Q: What chemical problem does this site on an anti-sigma factor antagonist from Streptomycetaceae pose for a minibinder?

A: It mixes oily side chains with charged ones, mostly on helices and partly on loops. A binder has to cover the former without burying the latter unpartnered. All structures and binding effects here are computed and may be mistaken.

Q: The target sequence is MDDEFDITSVCDAGGETVLAVSGEVDVATGELLHRRLAQVLAHRRDLVVDLSAVTFFDCSGLRVLMAARRRAALAGVGLRLRGLSPSVERVLRFTRLRSVFTVDPEPASRVRALAARPGRRPPGGPGLAHSA

The starting binder is MSERLIEEIVDFIVGQLSGIRRLGIKPDPSYYEFALKVLRSDDEEELERIREEVKERIRRKYPEGRERRYLLRQVEAMKDVFKEVKENTRREEQ

The predicted pose of the binder on its target:
């Protein structure tokens, strides 16, 4: 119930499409995600897939991301992932496939707040100057 | 790819198939054998034969319906994912 699958999209100021996925990605909902990714990529705009709210993810979801990567490459369109939830990160780690995706860095604001010391860079955040 | 790593990847992926989690459908025992073959073999004709054999075993075991369709889709998802795992592992070893 609280894991209901949803896909929302916005176009940011840089002309990229941000596609936010929430809930459970399985064999059935993965097909919906696949169609939506194909539709967005057909517009030939760079795409960011935000997976931070994904609560279940398996090899069917991974297959969908792999297909999107191939489609983006054929179209000459950039594809990046953002916000890997624990469910998504576990699948990518166990399959050893994280390295084939471009993943946006962790948001600097959360890391900086945890570090809370003047003049120090927060840990784990490459390119903090670019987080805005 | 080491034999231990192959077995770990197969155990994880087969255990995480969406049919197991969402629908309560247990994976067919032949999924394990198929996944191992995909990761270990470069013989495309053999892999195609095994894939079709697994699908036929599913068709014989499960009546036409939602359960059969999901299990057949899982065979294709496993093939695609494990093929990519194999390719990426080879790339990293070079």
């Amino acid at each position: 119930m609280d894991d209901e699958f949803d896909i929302t999209s916005v176009c940011d100021a840089g002309g990229e499409t941000v596609l936010a996925v929430s809930g459970e990605v399985d064999v059935a909902t993965g097909e919906l995600l696949h169609r939506r990714l194909a539709q967005v990529l057909a517009h030939r705009r760079d795409l960011v897939v935000d997976l931070s709210a994904v609560t279940f993810f398996d090899c069917s979801g991974l297959r969908v991301l792999m297909a999107a990567r191939r489609r983006a490459a054929l179209a000459g369109v950039g594809l990046r992932l953002r916000g890997l939830s624990p469910s998504v990160e576990r699948v990518l780690r166990f399959t050893r496939l994280r390295s084939v995706f471009t993943v946006d860095p962790e948001p600097a604001s959360r890391v900086r707040a945890l570090a809370a010391r003047p003049g120090r860079r927060p840990p784990g955040g490459p390119g903090l100057a670019h987080s805005a | 790819m080491s034999e231990r790593l192959i077995e770990e990847i197969v155990d994880f992926i087969v255990g995480q198939l969406s049919g197991i989690r969402r629908l309560g459908i247990k994976p067919d025992p032949s999924y394990y054998e198929f996944a191992l073959k995909v990761l270990r073999s470069d013989d495309e004709e053999e892999l195609e034969r095994i894939r079709e054999e697994v699908k036929e075993r599913i068709r014989r075991k499960y009546p036409e319906g939602r359960e059969r369709r999901y299990l057949l889709r899982q065979v294709e998802a496993m093939k695609d994912v494990f093929k990519e795992v194999k390719e990426n592992t080879r790339r990293e070893e070079q």

How do they meet?

A: From the binder's first helix, F12 lies against target R90, V91 and F94, and I13 against C59 and T95. Its fifth helix runs past target V27, C59, R63, M66 and L97. This design is the initial baseline, and a variant that ranks higher replaces it. Mutations always refer to the binder.

Q: What does Q16R do?

A: It is predicted to be severely damaging. Q16, in the first helix, only grazes target F56, F57 and D58. With arginine the complex has no reliable placement, and such light original contacts do not explain why.

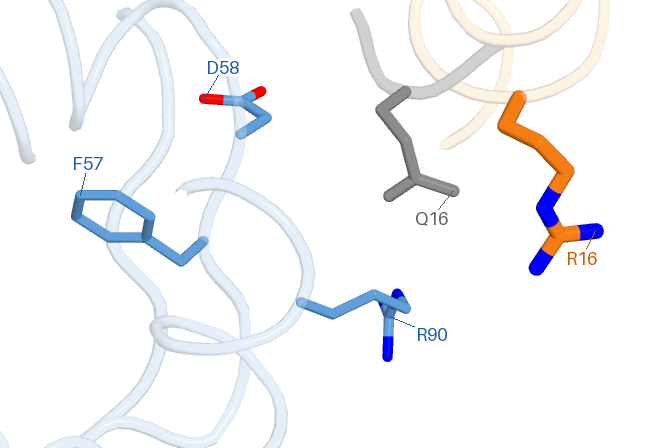
Q16R laid onto the earlier pose near target F57, D58 and R90, with the old side chain gray, the new one orange and target residues blue. These views use one predicted model apiece and draw its polar contacts as dashes; only those that persist from model to model count as bonds in the text.

Q: And I9F, S18R and R73N together?

A: Predicted binding is far weaker, with no dependable pose. In the baseline, I9 skims target F94, S18 makes no lasting contact, and R73 rests on V27 while pairing with E31. Asparagine cannot form that salt bridge, but any of the mutations could be responsible.

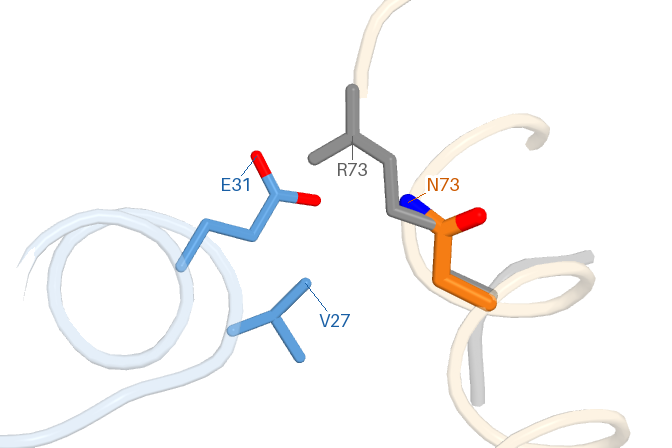
R73N laid onto the earlier pose beside target V27 and E31.

Q: What about R21A, V81P and E84K?

A: This variant ranks much lower and finds no settled position. R21 only brushes target F56, but V81 nestles against C59, L62 and R63, and E84 covers M66 and L97 while pairing with target R70. Proline may distort the fifth helix, and lysine reverses a paired charge.

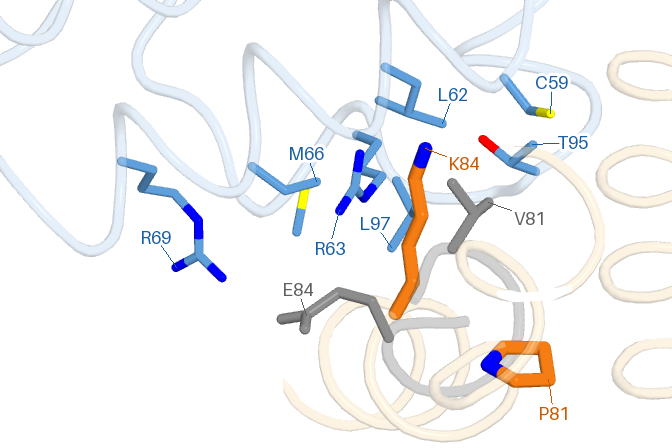
V81P and E84K laid onto the earlier pose, facing target C59, L62, R63, M66, R69 and L97.

Q: How do Q16I, S18P and F82L fare?

A: They are predicted to improve binding and enter the baseline. I16 now rests against target D58, which glutamine hardly reached, and P18 in the second helix gains contact with F56. Position 82 stays clear of the target. Closer nonpolar contact along this loop may help, though no mutation is isolated.

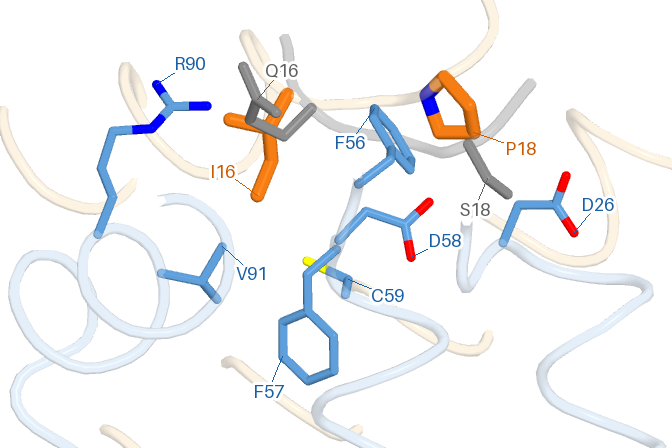
Q16I and S18P near target F56, F57 and D58.

Q: Suppose F12Q, V85E and E92R are added.

A: They are predicted to destabilize the complex greatly, leaving its arrangement uncertain. Baseline F12 covers target R90, V91, F94 and T95, V85 meets T95 and L97, and E92 hydrogen-bonds to S99. Putting polar groups in place of two greasy side chains is plausibly costly.

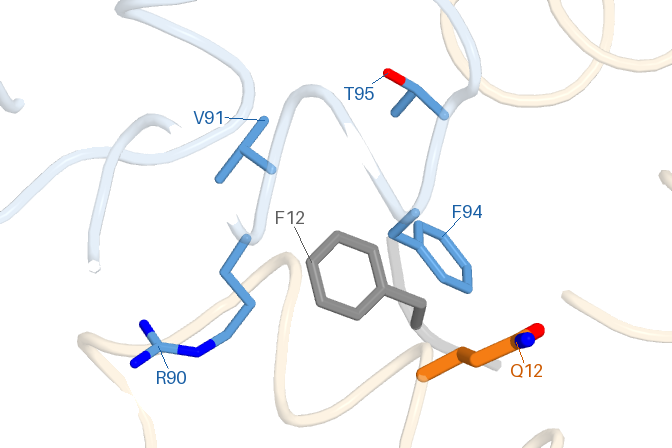
F12Q beside target R90, V91, F94 and T95.

Q: And F12Y with E84P and E92R?

A: Predicted binding is again far weaker, and no trustworthy pose emerges. Tyrosine keeps the ring but adds a hydroxyl. Proline may bend the fifth helix and removes the salt bridge from E84, which in this baseline goes to target R69. The effects cannot be separated.

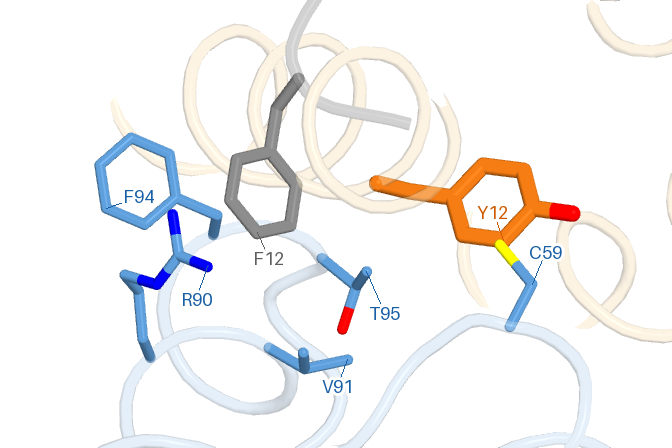
F12Y laid onto the earlier pose among target C59, R90, V91, F94 and T95.

Q: What happens with F12I, I13V and E84Y?

A: The variant ranks far lower. Of the target patch under F12, isoleucine retains only F94, while V13 scarcely reaches C59 and T95. Y84 still covers M66 and L97 but loses the pairing with R69. Binder A77 gains contact with target S60, apparently too little compensation.

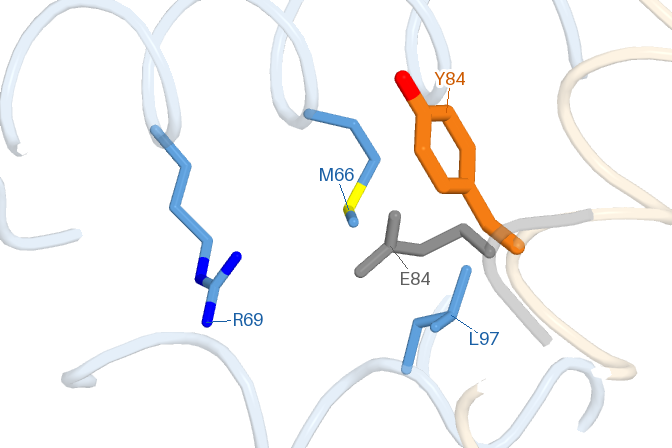
E84Y beside target M66, R69 and L97.

Q: What about L5I, Y70F and D80E?

A: They are predicted to impair binding. I5 draws away from target R96, which leucine lay against. F70, in the fifth helix, keeps target V27 but lacks tyrosine's hydrogen bond to D26. E80 preserves the salt bridge to R63. The contacts that fade need not be the cause.

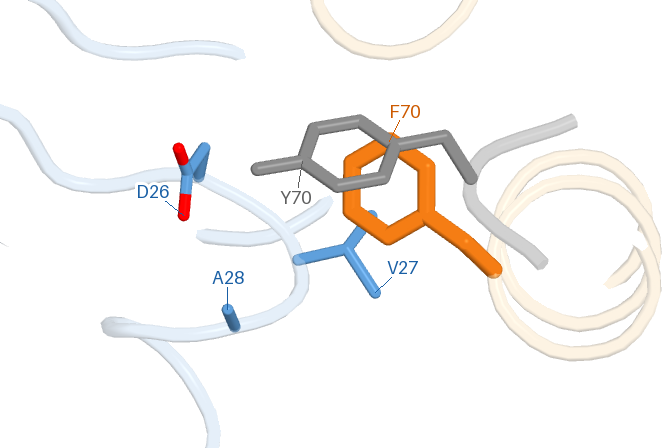
Y70F near target D26, V27 and A28.

Q: What does E84R do alone?

A: It is predicted to be highly damaging. Glutamate lies across target M66 and L97 and pairs with R69, whereas arginine yields no convincing pose. Trading attraction for repulsion is a likely reason, consistent with the poor showing of the variant containing E84K.

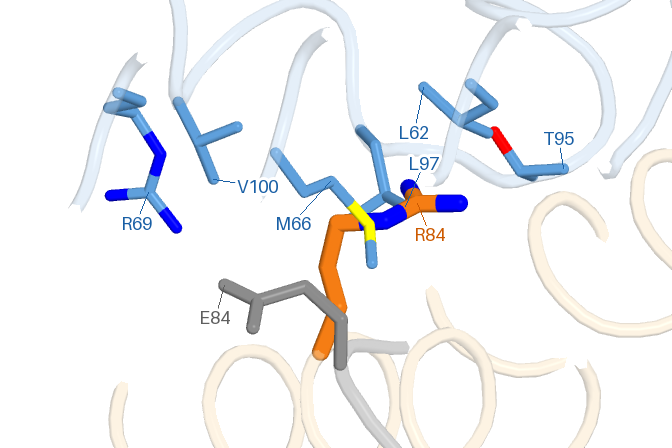
E84R laid onto the earlier pose near target M66, R69 and L97.

Q: And F12H, I13V and D80K?

A: This combination ranks much lower. H12 holds on to target F94 alone, and V13 loses C59 and only skims T95. K80 still touches target R63, but puts a positive charge where aspartate made a salt bridge. Thinner packing and repulsion may both contribute.

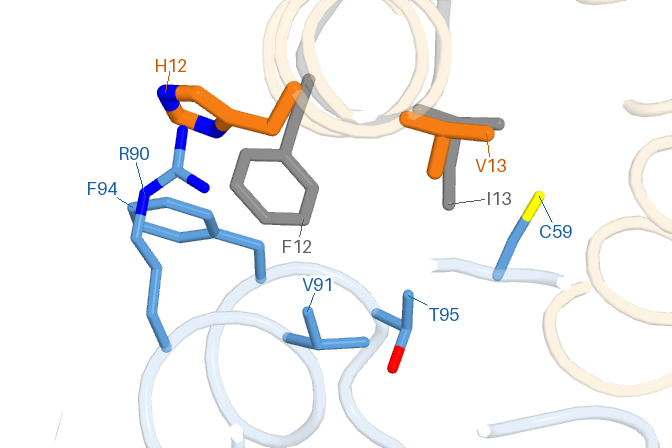
F12H and I13V facing target C59, R90, V91, F94 and T95.

Q: How about Y70F, Q74L and E76D?

A: Predicted binding is much weaker. F70 again lacks the bond to target D26. Position 74 trades faint contacts with target V27, D58 and S60 for a faint one with C59, and D76 loses a glancing touch on R63. Binder I13 also slips off C59. These modest shifts do not clearly explain so large a drop.

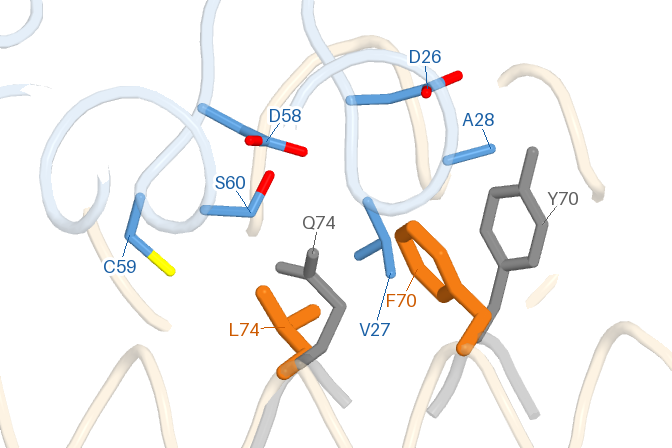
Y70F and Q74L near target D26, V27, D58, C59 and S60.

Q: What is the effect of R22Q?

A: It is predicted to be tolerated, with essentially no change, so the baseline stands. In the second helix, salt bridges to target E24 and D26 give way to a hydrogen bond with E24, while binder A77 picks up target S60. Those bridges may be worth little, as is common where water competes for charges.

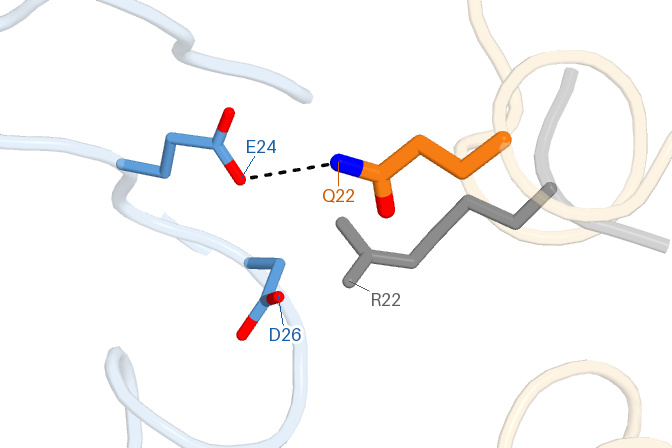
R22Q beside target E24 and D26.

Q: And F12L by itself?

A: It is predicted to impair binding severely. Leucine keeps target F94 but gives up R90, V91 and T95, and binder R73 loses its salt bridge to target E31. Greasiness alone seems insufficient here; the broad, flat ring probably supplies the fit.

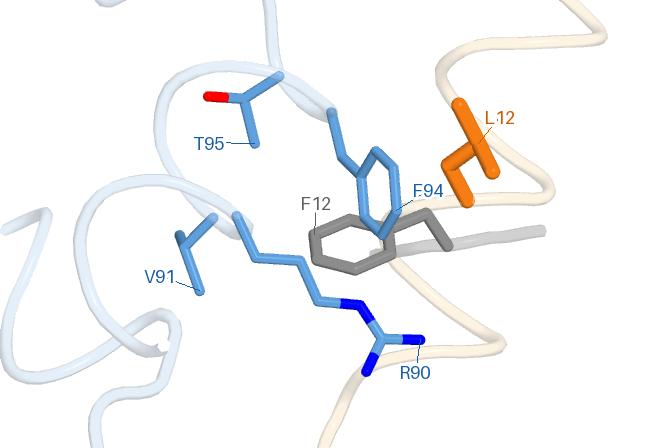
F12L against target R90, V91, F94 and T95.

Q: What about I13Y, E84Y and R91V?

A: The variant ranks far lower, with no well-defined pose. Valine removes a binder charge close to target R69, which might be favorable. However, Y84 cannot form a salt bridge with R69, and Y13 may crowd the space isoleucine fills by C59 and T95.

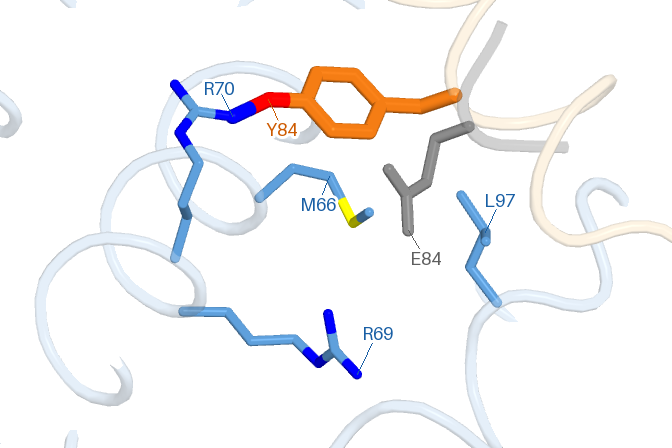
E84Y near target M66, R69, R70 and L97.

Q: What does Y70N do?

A: It is predicted to be advantageous and joins the baseline. Asparagine keeps contact with target V27 but drops the hydrogen bond to D26, so that bond appears dispensable. Binder Q74 settles onto V27, while P18 leaves target F56. A smaller residue may let the fifth helix seat better.

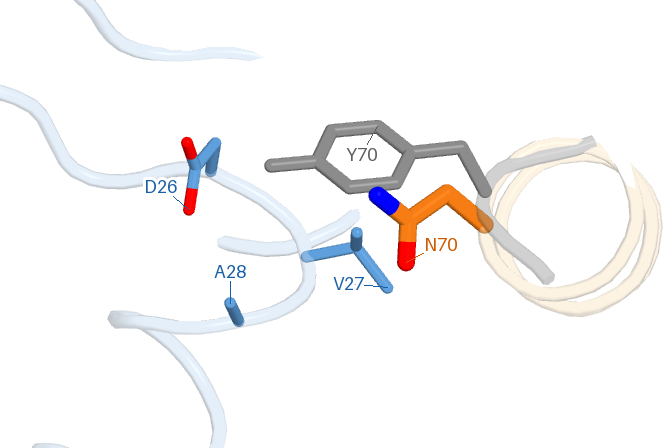
Y70N beside target D26, V27 and A28.

Q: From there, what about I16Q, N70F and D80E?

A: They are predicted to destabilize the complex strongly. Q16 only brushes target F56 and D58, F70 hardly reaches V27, and E80 keeps the R63 salt bridge. Looser contact at 16 and 70 is a plausible cause, though the longer acid is not cleared.

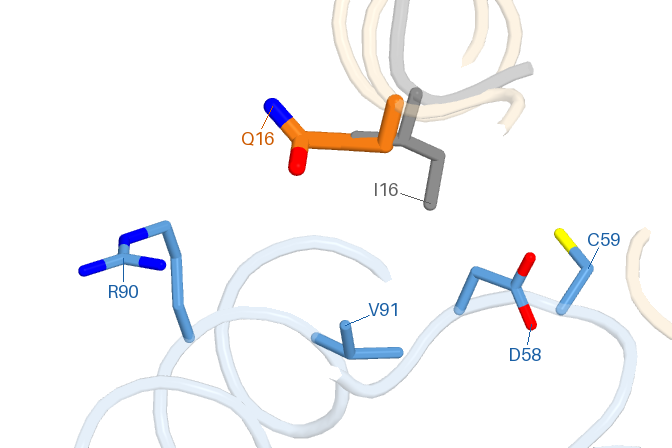
I16Q near target D58, C59, R90 and V91.

Q: And R60E, R73L and Q74Y?

A: Predicted binding is stronger, making this the new baseline. L73 stays against target V27, though without arginine's hydrogen bond to its backbone. Y74 extends beyond V27 to D58 and C59, and binder A77 gains target S60. Binder position 60, in the fourth helix, remains out of contact. Wider nonpolar coverage may explain the gain, but the credit belongs to the set.

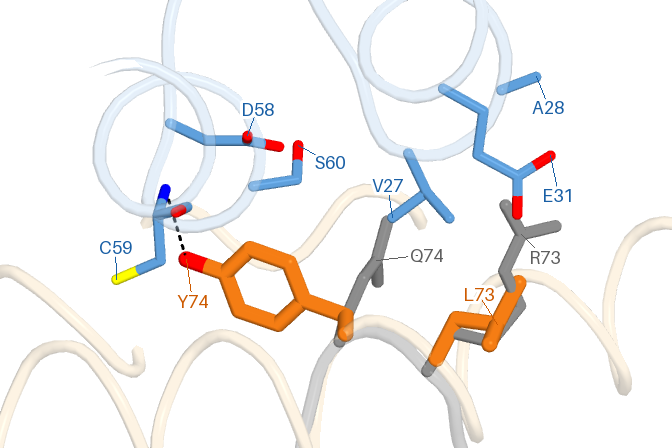
Q74Y and R73L near target V27, E31, D58, C59 and S60.

Q: What does I16R do in this setting?

A: It ranks about level with the baseline, which is kept. Arginine exchanges contact with target D58 for a hydrogen bond to the F57 backbone, while approaching the positive R90. These effects may cancel. Since arginine here was predicted to be very damaging in the starting design, its surroundings seem to matter.

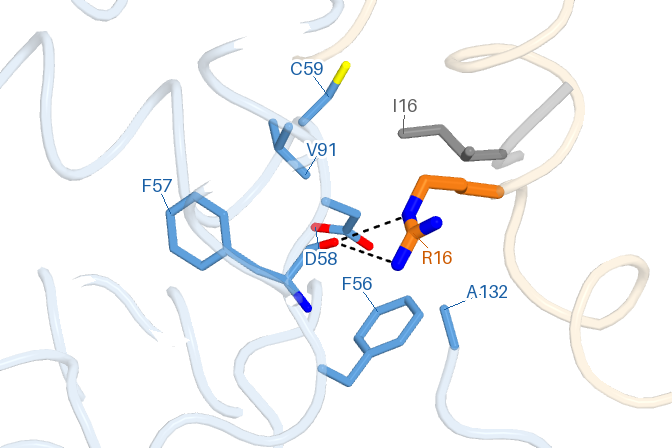
I16R beside target F56, F57, D58 and C59.

Q: And I16R with K86A and T89I?

A: That variant ranks lower. R16 again bonds to the backbone of target F57 and sits near R90. Positions 86 and 89, in the fifth helix, have no lasting target contact before or after. The loss probably involves those added mutations, but the contacts do not show how.

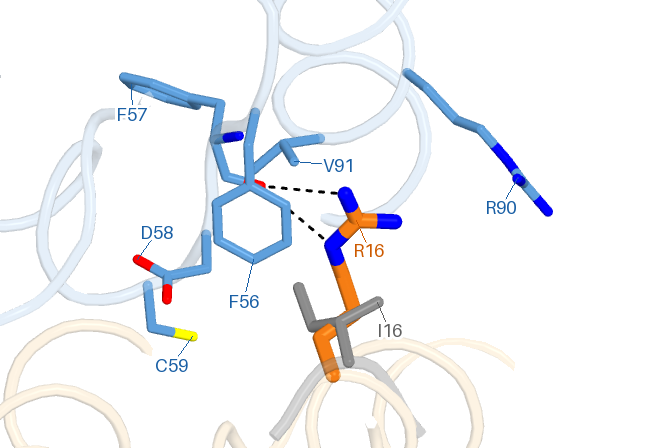
I16R near target F57, D58 and R90.

Q: Which design comes out best overall?

A: The one carrying Q16I, S18P, R60E, Y70N, R73L, Q74Y and F82L. It ranks far higher than the start, and its interface is predicted with confidence.

Its sequence is MSERLIEEIVDFIVGILPGIRRLGIKPDPSYYEFALKVLRSDDEEELERIREEVKERIREKYPEGRERRNLLLYVEAMKDVLKEVKENTRREEQ

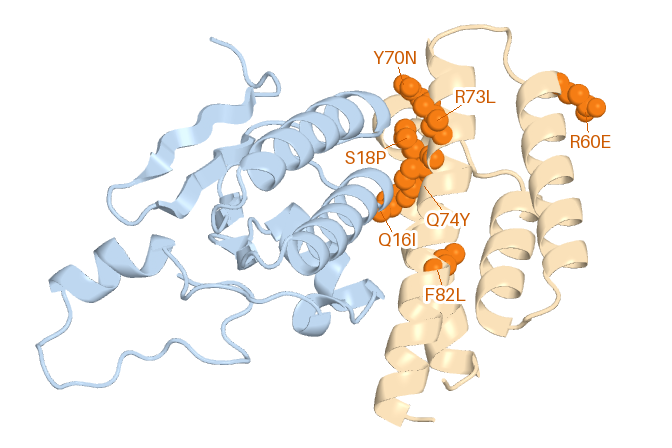
The final complex, with the target pale blue, the binder pale orange and side chains that differ from the start as orange spheres.

Q: So what does this target want from a binder?

A: The predictions most clearly favor phenylalanine at binder position 12, over target R90, V91 and F94, and glutamate at 84, across M66 and L97 and paired with R69. The best design also keeps nonpolar I13, V81 and V85 against the surface formed by target C59, L62, T95 and L97, and an acid at 80 facing R63, although these are never varied alone.

Around target V27 and D58, the predictions favor asparagine over tyrosine at binder 70 and, as parts of combinations, leucine at 73, tyrosine at 74 and isoleucine at 16. The salt bridges from binder R22 look optional. The predictions argue against smaller side chains at 12, positive charges facing target R63 or R69, and, less directly, proline within the fifth helix.